# Side-chain changes in a minibinder against a HEPN domain-containing protein

The starting design was a 69-residue minibinder modelled with its first and third helices against a largely helical face of a HEPN domain-containing protein from Comamonadaceae. All structures and binding outcomes were computed, and none was tested experimentally.

Target sequence: MDDFRDAAKRHLDDAQLLFTHTPQRLANASHLFGLSAECSLKAIAKYLTHTAHFGGRNGHIPGLFSELKNVSPAMAGNAALAEKIVALEPQFAHWNVNQRYTPQDRFTTAKTTQECTGAHDAYRLMTNCLGGLA

Starting binder sequence: SKKISDEELESFLDLTSGLFELMAGGDKENLKIAIEILKQAIEANKDNEFFKRNYSSILELAEKALKEN

This is the structural model for those sequences.
């Protein structure tokens, strides 16, 4: 059984270890920050819709953000949440799941820092939305 | 070798969250404000290579965005 809350935390913690390592492990940190953010967003979407299923292209960033924008009836009841989700999208503007095949030297501190901040913001948003209970 | 405390990292994440929010709309005056804050953060952290490098990377993004507006 999928547990998006648990997966979001696990990926975030591992990404943070790689990001704060000396030297920084930017490629895998970036990958795990994006996966953590996906899990946080899926947890929110499941909470809002009760039956959300994500697969294929819309199961990953960037398509996942497009899918979340399409749940507008559920978001209309929580404008503050919707605004915060929209604010997350730019932080992953250069993230794609296929980057797991990209050479290490293409990953920059700037890109990965933005994704680090975005993944933490997404996780906080998810925990605030779902509360502290598993 | 851990170079940063949990409190320092939390402060970094809180500040960068606010900075990315401030920068997100592309407003020229907001970008100038973000650039000023980043320059101060870099100076305040000049003896910490991790924070200096990471704040500098955000400054680069803000300066690029300002040029494009």
């Amino acid at each position: 059984m999928d547990d998006f809350r648990d997966a979001a935390k696990r990926h975030l913690d591992d990404a943070q270890l790689l990001f704060t390592h000396t030297p920084q492990r930017l490629a895998n940190a970036s990958h795990l920050f994006g996966l953590s953010a996906e899990c946080s967003l899926k947890a929110i979407a499941k909470y809002l819709t009760h039956t959300a299923h994500f697969g294929g292209r819309n199961g990953h960033i960037p398509g996942l953000f497009s899918e979340l924008k399409n749940v507008s009836p559920a978001m209309a009841g929580n404008a503050a949440l919707a605004e915060k989700i929209v604010a997350l999208e730019p932080q992953f503007a250069h993230w794609n799941v296929n980057q797991r095949y990209t050479p290490q030297d293409r990953f920059t501190t700037a890109k990965t820092t933005q994704e680090c901040t975005g993944a933490h913001d997404a996780y906080r948003l998810m925990t605030n939305c779902l509360g502290g209970l598993a | 070798s851990k170079k940063i405390s949990d409190e320092e990292l939390e402060s970094f994440l809180d500040l960068t969250s606010g900075l990315f929010e401030l920068m997100a709309g592309g407003d020229k005056e907001n970008l100038k404000i973000a650039i000023e804050i980043l320059k101060q953060a870099i100076e305040a952290n000049k003896d910490n290579e991790f924070f200096k490098r990471n704040y500098s990377s955000i400054l680069e993004l803000a300066e690029k965005a300002l040029k494009e507006n």

On binder helix 1, Leu9 lay against target Gln16, Leu13 against target His120, and Phe20 against target Gln114 and Thr117. Binder Asp14 formed a salt bridge with target Arg124, while binder Thr16 and Ser17 hydrogen-bonded to target Thr117 and Asp121, respectively. Helix 3 covered target Phe19, Thr20, Gln24, Thr109, Ala110 and Thr113. Each step changed the best binder so far, the baseline, and was compared with it.

1. Lys3Arg/Asn54Met/Ser57Gly changed a loop lysine without steady target contact, an asparagine hydrogen-bonded to target Thr113, and a serine against target Thr109 and Ala110. The predicted effect on binding was favorable, and the variant became the baseline. Met54 lay against target Phe19, Gln24, Thr109 and Thr113, Gly57 grazed target Ala110, and Arg3 found no partner. Broader packing may have outweighed the lost hydrogen bond, although no change was isolated.

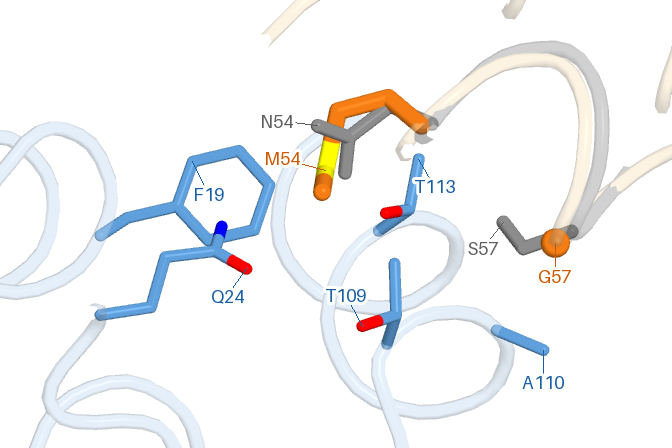
Asn54Met/Ser57Gly, with old side chains gray, new ones orange, and target Phe19, Gln24, Thr109, Ala110 and Thr113 blue. Dashes in these pictures mark polar contacts in a single prediction; a bond that most other predictions lack is treated as absent in the text.

2. Glu49Lys reversed a helix 3 charge that had no steady target contact. It was a likely setback and was discarded. Lys49 also lacked a partner, but the binder shifted and its Phe12 left target Thr113. Local contacts did not explain the shift.

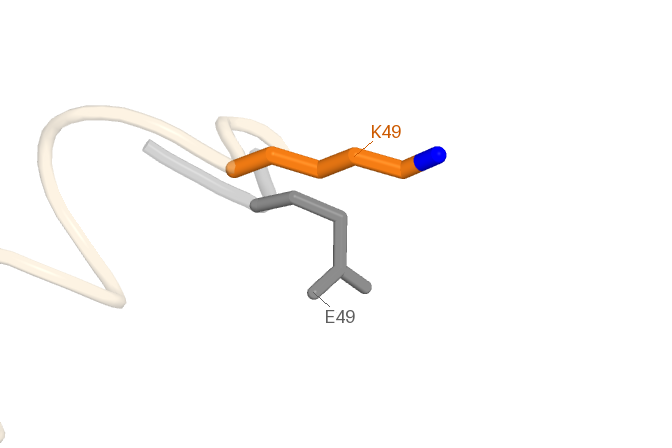
Glu49Lys, with no target residue close enough to draw.

3. Met54Val replaced the methionine spanning target Phe19, Gln24, Thr109 and Thr113. Given this change, the binder was expected to bind far worse, so methionine stayed. Val54 no longer reached target Gln24, and helix 1 lost packing against target Gln16, Gln91 and Thr117, though binder Phe20 gained target Thr113. The short, branched valine probably filled the site less well, disturbing the neighboring helix's fit.

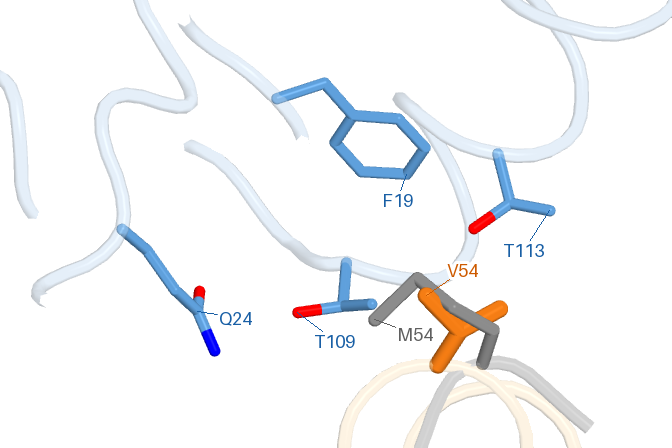
Met54Val beside target Phe19, Gln24, Thr109 and Thr113.

4. Arg53Asn shortened a helix 3 residue hydrogen-bonded to target Gln24. The modelled interface was plausibly about as stable as before, and the baseline stood. Asn53 only brushed target Thr109, suggesting that the hydrogen bond had contributed little.

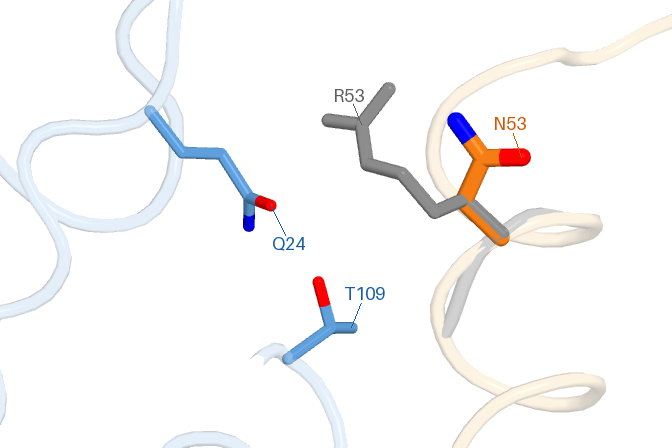
Arg53Asn beside target Gln24 and Thr109.

5. Thr16Gln/Ser17Tyr/Met54Tyr enlarged the hydrogen-bond partners of target Thr117 and Asp121, along with the methionine between target Phe19 and Thr113. The computed call was far worse, and the changes were dropped. The variant could not be placed reliably, leaving its contacts unknown. Three larger side chains may have crowded a closely fitting surface.

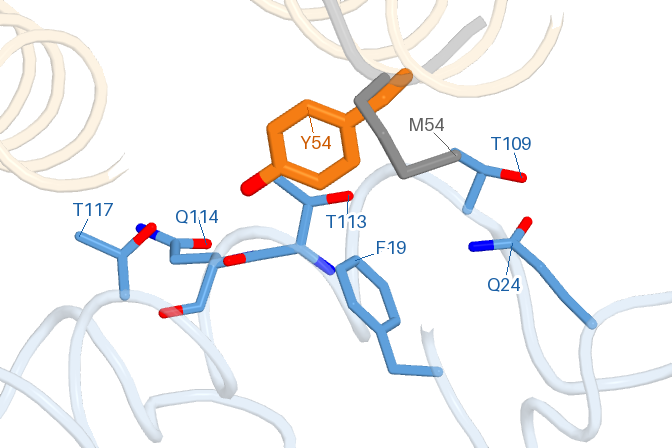
Met54Tyr, laid onto the earlier pose, beside target Phe19, Gln24, Thr109 and Thr113.

6. Phe50Tyr/Arg53Leu/Leu61Asp altered helix 3 where the phenylalanine met target Phe19 and Thr20, the arginine target Gln24, and the leucine target Ala110. The predicted effect on binding was strongly unfavorable, and the baseline remained. No dependable binding arrangement emerged. Introducing a hydroxyl and a charge at two nonpolar contacts was a possible cause, since polar groups are costly to remove from water.

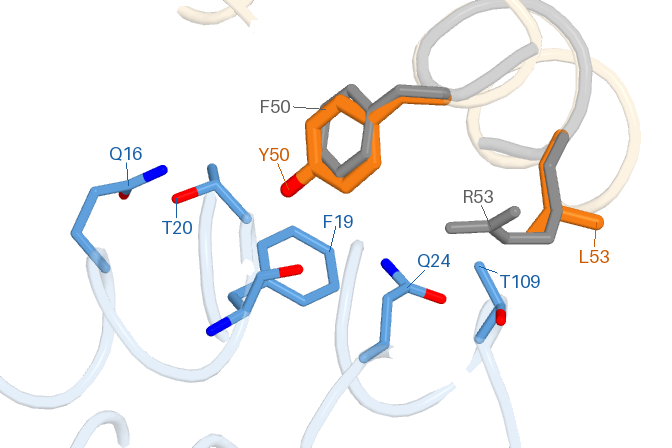
Phe50Tyr/Arg53Leu beside target Gln16, Phe19, Thr20, Gln24 and Thr109.

7. Leu9Phe replaced a helix 1 leucine that rested only on target Gln16. It was likely a large improvement and was carried forward. Phe9 kept that contact and added target Phe19, Thr20, Cys116 and His120. The broad ring apparently filled a space between two target segments that leucine could not span.

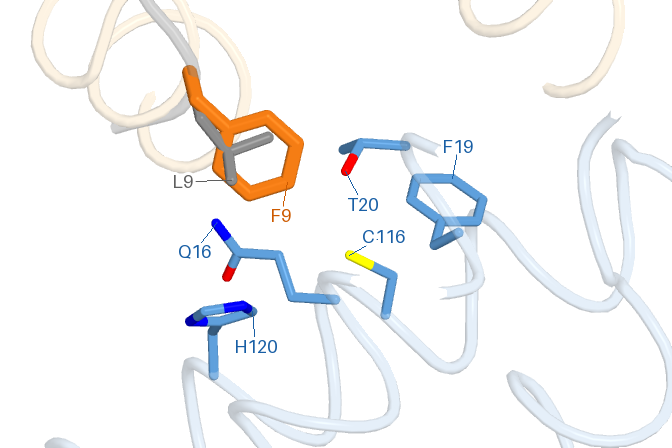
Leu9Phe beside target Gln16, Phe19, Thr20, Cys116 and His120.

8. Glu10Asn/Arg53Asn/Leu61Met changed residues that made, respectively, a salt bridge to target Arg124, a hydrogen bond to target Gln24 and a contact with target Ala110. With these changes the binder was expected to bind better, and it became the baseline. Asn10 and Asn53 only grazed target Arg124 and Thr109, Met61 stayed on target Ala110, and binder Phe9 lost target Thr20. The contacts did not explain the gain, but both polar links appeared dispensable.

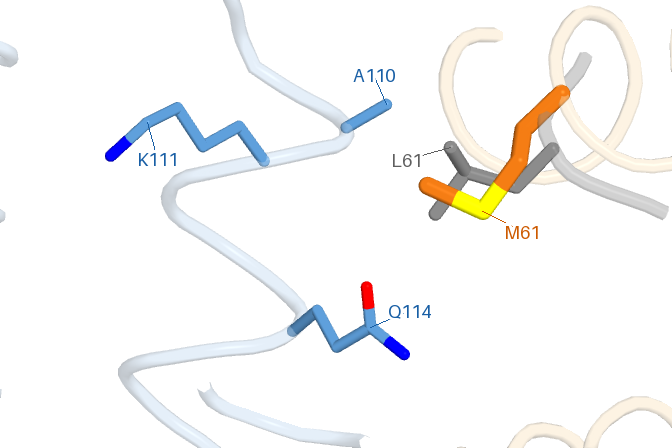
Leu61Met beside target Ala110, Lys111 and Gln114.

9. Phe12Gln/Leu13Ile/Met54Val replaced the helix 1 residues against target Thr113 and His120, and the methionine against target Phe19, Gln24 and Thr109. The modelled interface was plausibly less stable, and the variant was set aside. Gln12 had no steady contact and Val54 only glancing ones, although Ile13 reached target Cys116 as well as His120. The result agreed with the earlier valine change, but the other two could have contributed.

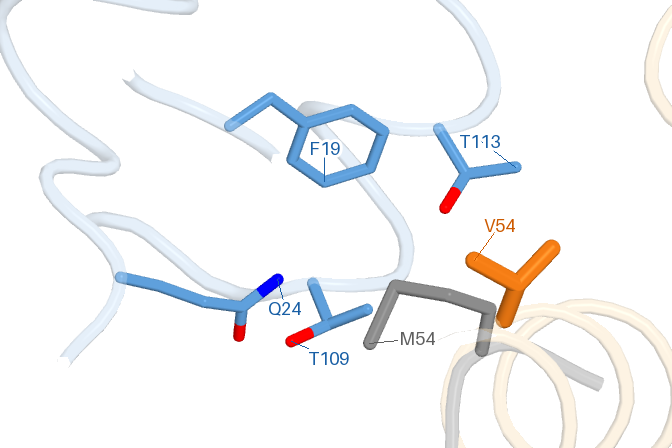
Met54Val beside target Phe19, Gln24, Thr109 and Thr113.

10. Phe9Leu restored leucine where the ring touched target Gln16, Phe19, Cys116 and His120. The computed call was far worse, so phenylalanine stayed. Leu9 reached only target Gln16, and binder Phe20 lost target Thr113. This reversal of step 7 supported the value of the ring's wider reach in a second sequence background.

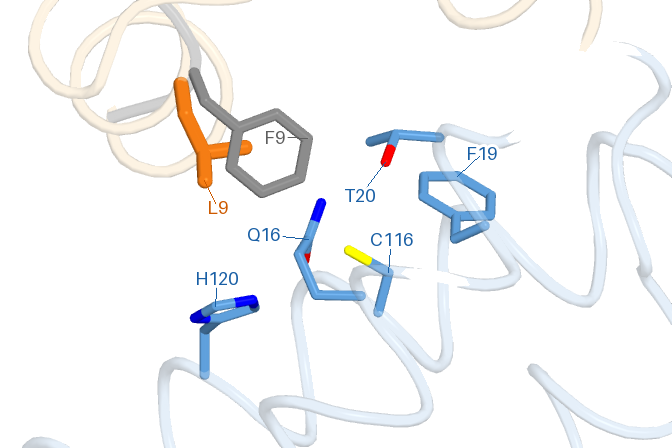
Phe9Leu beside target Gln16, Phe19, Thr20, Cys116 and His120.

11. Phe12Leu/Ser17Ala/Gly57Asn changed a ring on target Thr113, the serine bonded to target Asp121, and a glycine skimming target Thr109 and Ala110. The predicted effect on binding was strongly unfavorable, and none was retained. The binder's placement was too uncertain to assign contacts. Alanine lacked the serine's hydroxyl, and asparagine may have crowded the approach of helix 3, but these possibilities were not separated.

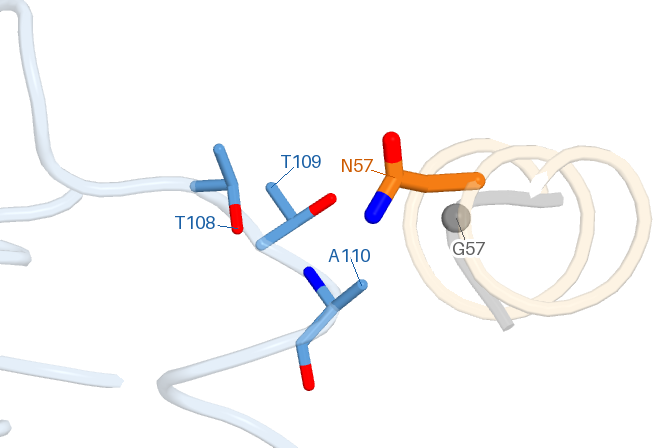
Gly57Asn, laid onto the earlier pose, beside target Thr108, Thr109 and Ala110.

12. Thr16Ala/Glu21Ser/Met61Glu replaced the threonine bonded to target Thr117, a helix 1 glutamate without steady contact, and the methionine on target Ala110. The combination was likely a large setback and was discarded. Ala16 only brushed target Thr113 and Thr117, Ser21 remained unpartnered, and Glu61 still met target Ala110. Binder Asp14 and Ser17 also lost their links to target Arg124 and Asp121, so the penalty may have reflected a loosening of the polar row along helix 1.

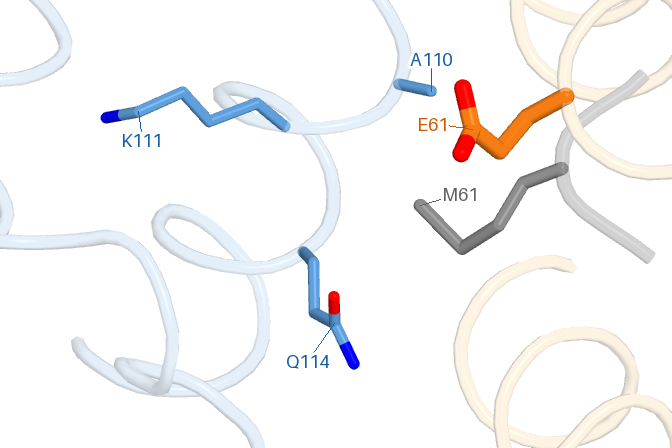
Met61Glu beside target Ala110, Lys111 and Gln114.

13. Ile4His/Phe20Gln/Asn53Ser changed a loop residue grazing target Thr20, the ring over target Thr113, Gln114 and Thr117, and the asparagine near target Thr109. Given these changes, the binder was expected to bind far worse, and the baseline stood. His4 and Ser53 kept the same faint contacts, whereas Gln20 traded the ring's three partners for target Gln91. Loss of the ring's packing was the likeliest cause, though it was not tested alone.

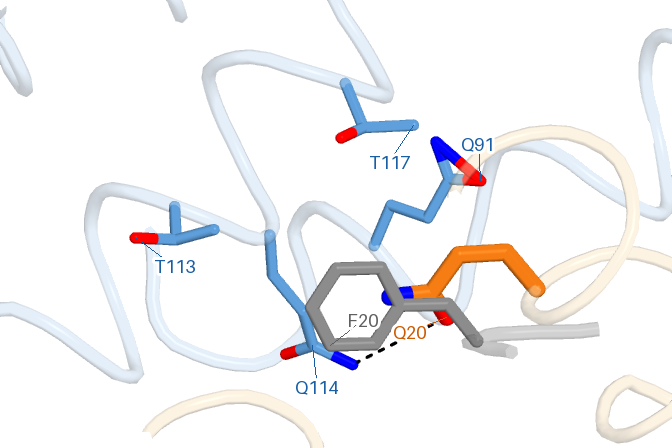
Phe20Gln beside target Gln91, Thr113, Gln114 and Thr117.

14. Asn10Glu/Thr16Tyr/Phe50Gly altered the asparagine near target Arg124, the threonine bonded to target Thr117, and the ring on target Phe19 and Thr20. The modelled interface was plausibly much less stable, and the changes were dropped. No reliable complex was obtained. Glutamate at position 10 had been accommodated earlier, which pointed toward crowding by tyrosine or the loss of packing and helix stability with glycine.

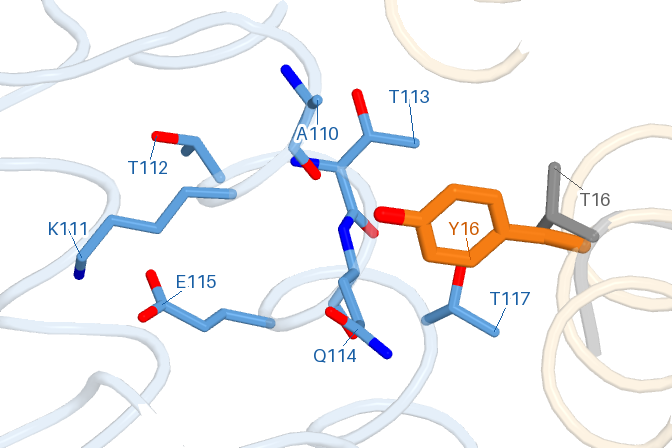
Thr16Tyr, laid onto the earlier pose, near target residues including Thr113, Gln114 and Thr117.

15. Met61Phe put a ring at the helix 3 position facing target Ala110. The computed call was far worse, and methionine stayed. Phe61 kept that contact, but binder Thr16 lost its hydrogen bond and packing with target Thr117, and binder Phe20 left the same residue. The rigid ring may have altered how helix 1 sat, at a cost that new contacts from binder Leu13 and Thr16 did not repay.

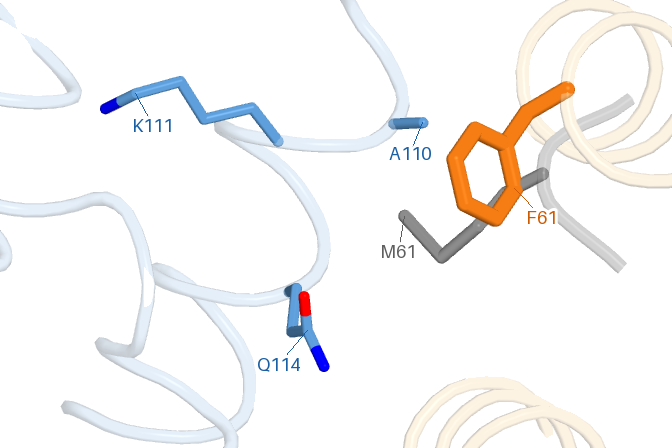
Met61Phe beside target Ala110, Lys111 and Gln114.

16. Leu38Ala/Ile42Val/Lys64Glu shortened two helix 2 side chains and reversed a helix 3 charge, all without steady target contact. The predicted effect on binding was unfavorable, and the baseline remained. The new residues likewise had no partners, so contacts offered no explanation. Weaker packing within the binder or its altered charge might have been responsible.

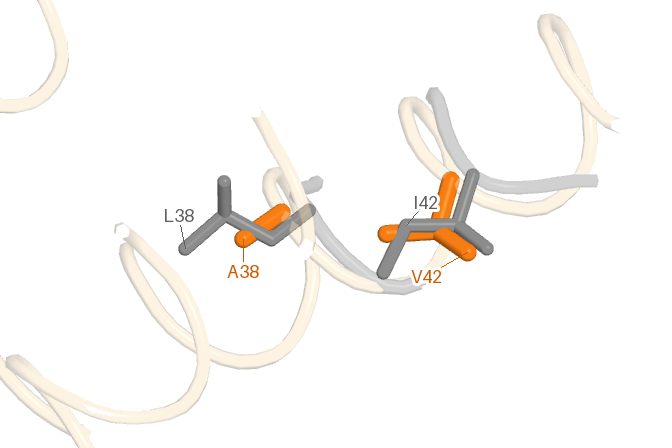
Leu38Ala/Ile42Val, with no target residue close enough to draw.

17. Met61Ile exchanged the methionine on target Ala110 for a branched side chain. It was likely neutral and was not adopted. Ile61 touched target Ala110 and Gln114, while small gains and losses occurred elsewhere. The position appeared to accept more than one nonaromatic hydrophobic residue of moderate size.

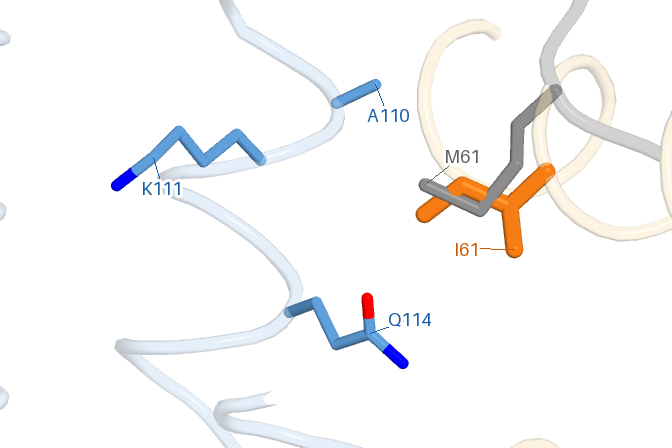
Met61Ile beside target Ala110, Lys111 and Gln114.

The best design was the baseline reached in step 8. It carried Lys3Arg/Leu9Phe/Glu10Asn/Arg53Asn/Asn54Met/Ser57Gly/Leu61Met, had a confidently modelled interface, and was predicted to bind far better than the start.

Final binder sequence: SKRISDEEFNSFLDLTSGLFELMAGGDKENLKIAIEILKQAIEANKDNEFFKNMYSGILEMAEKALKEN

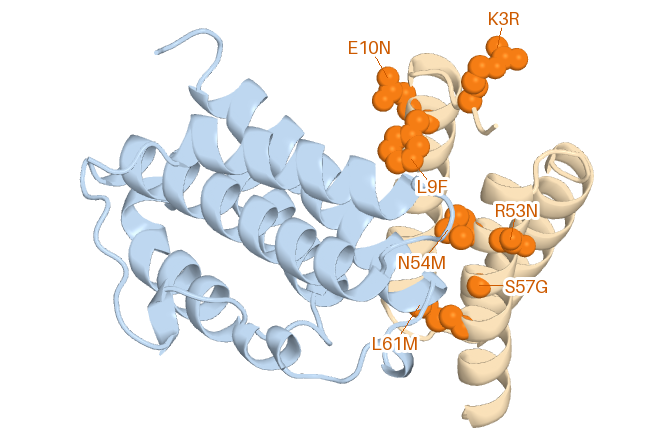
The final complex, with the target pale blue, the binder pale orange, and side chains differing from the start as orange spheres.

The predictions favored a binder with broad hydrophobic contacts around a short polar row. The clearest preferences, each isolated by a single change, were phenylalanine over leucine at position 9, reaching target Gln16, Phe19, Cys116 and His120, and methionine over valine at position 54, reaching target Phe19, Gln24 and Thr109. Position 61, against target Ala110, suited methionine or isoleucine but not phenylalanine.

Combined changes gave less direct support for keeping binder Phe12, Phe20 and Phe50 as packing residues and position 57 small. The favored designs also preserved binder Leu13 and Ile58 on target His120 and Thr113, and the links from binder Asp14, Thr16 and Ser17 to target Arg124, Thr117 and Asp121, whereas binder Glu10 and Arg53 were replaceable. The predictions argued against lysine at position 49 and against combinations that put bulky residues or alanine at positions 16 and 17, introduced acids at position 61, or trimmed helix 2 while reversing the charge at position 64.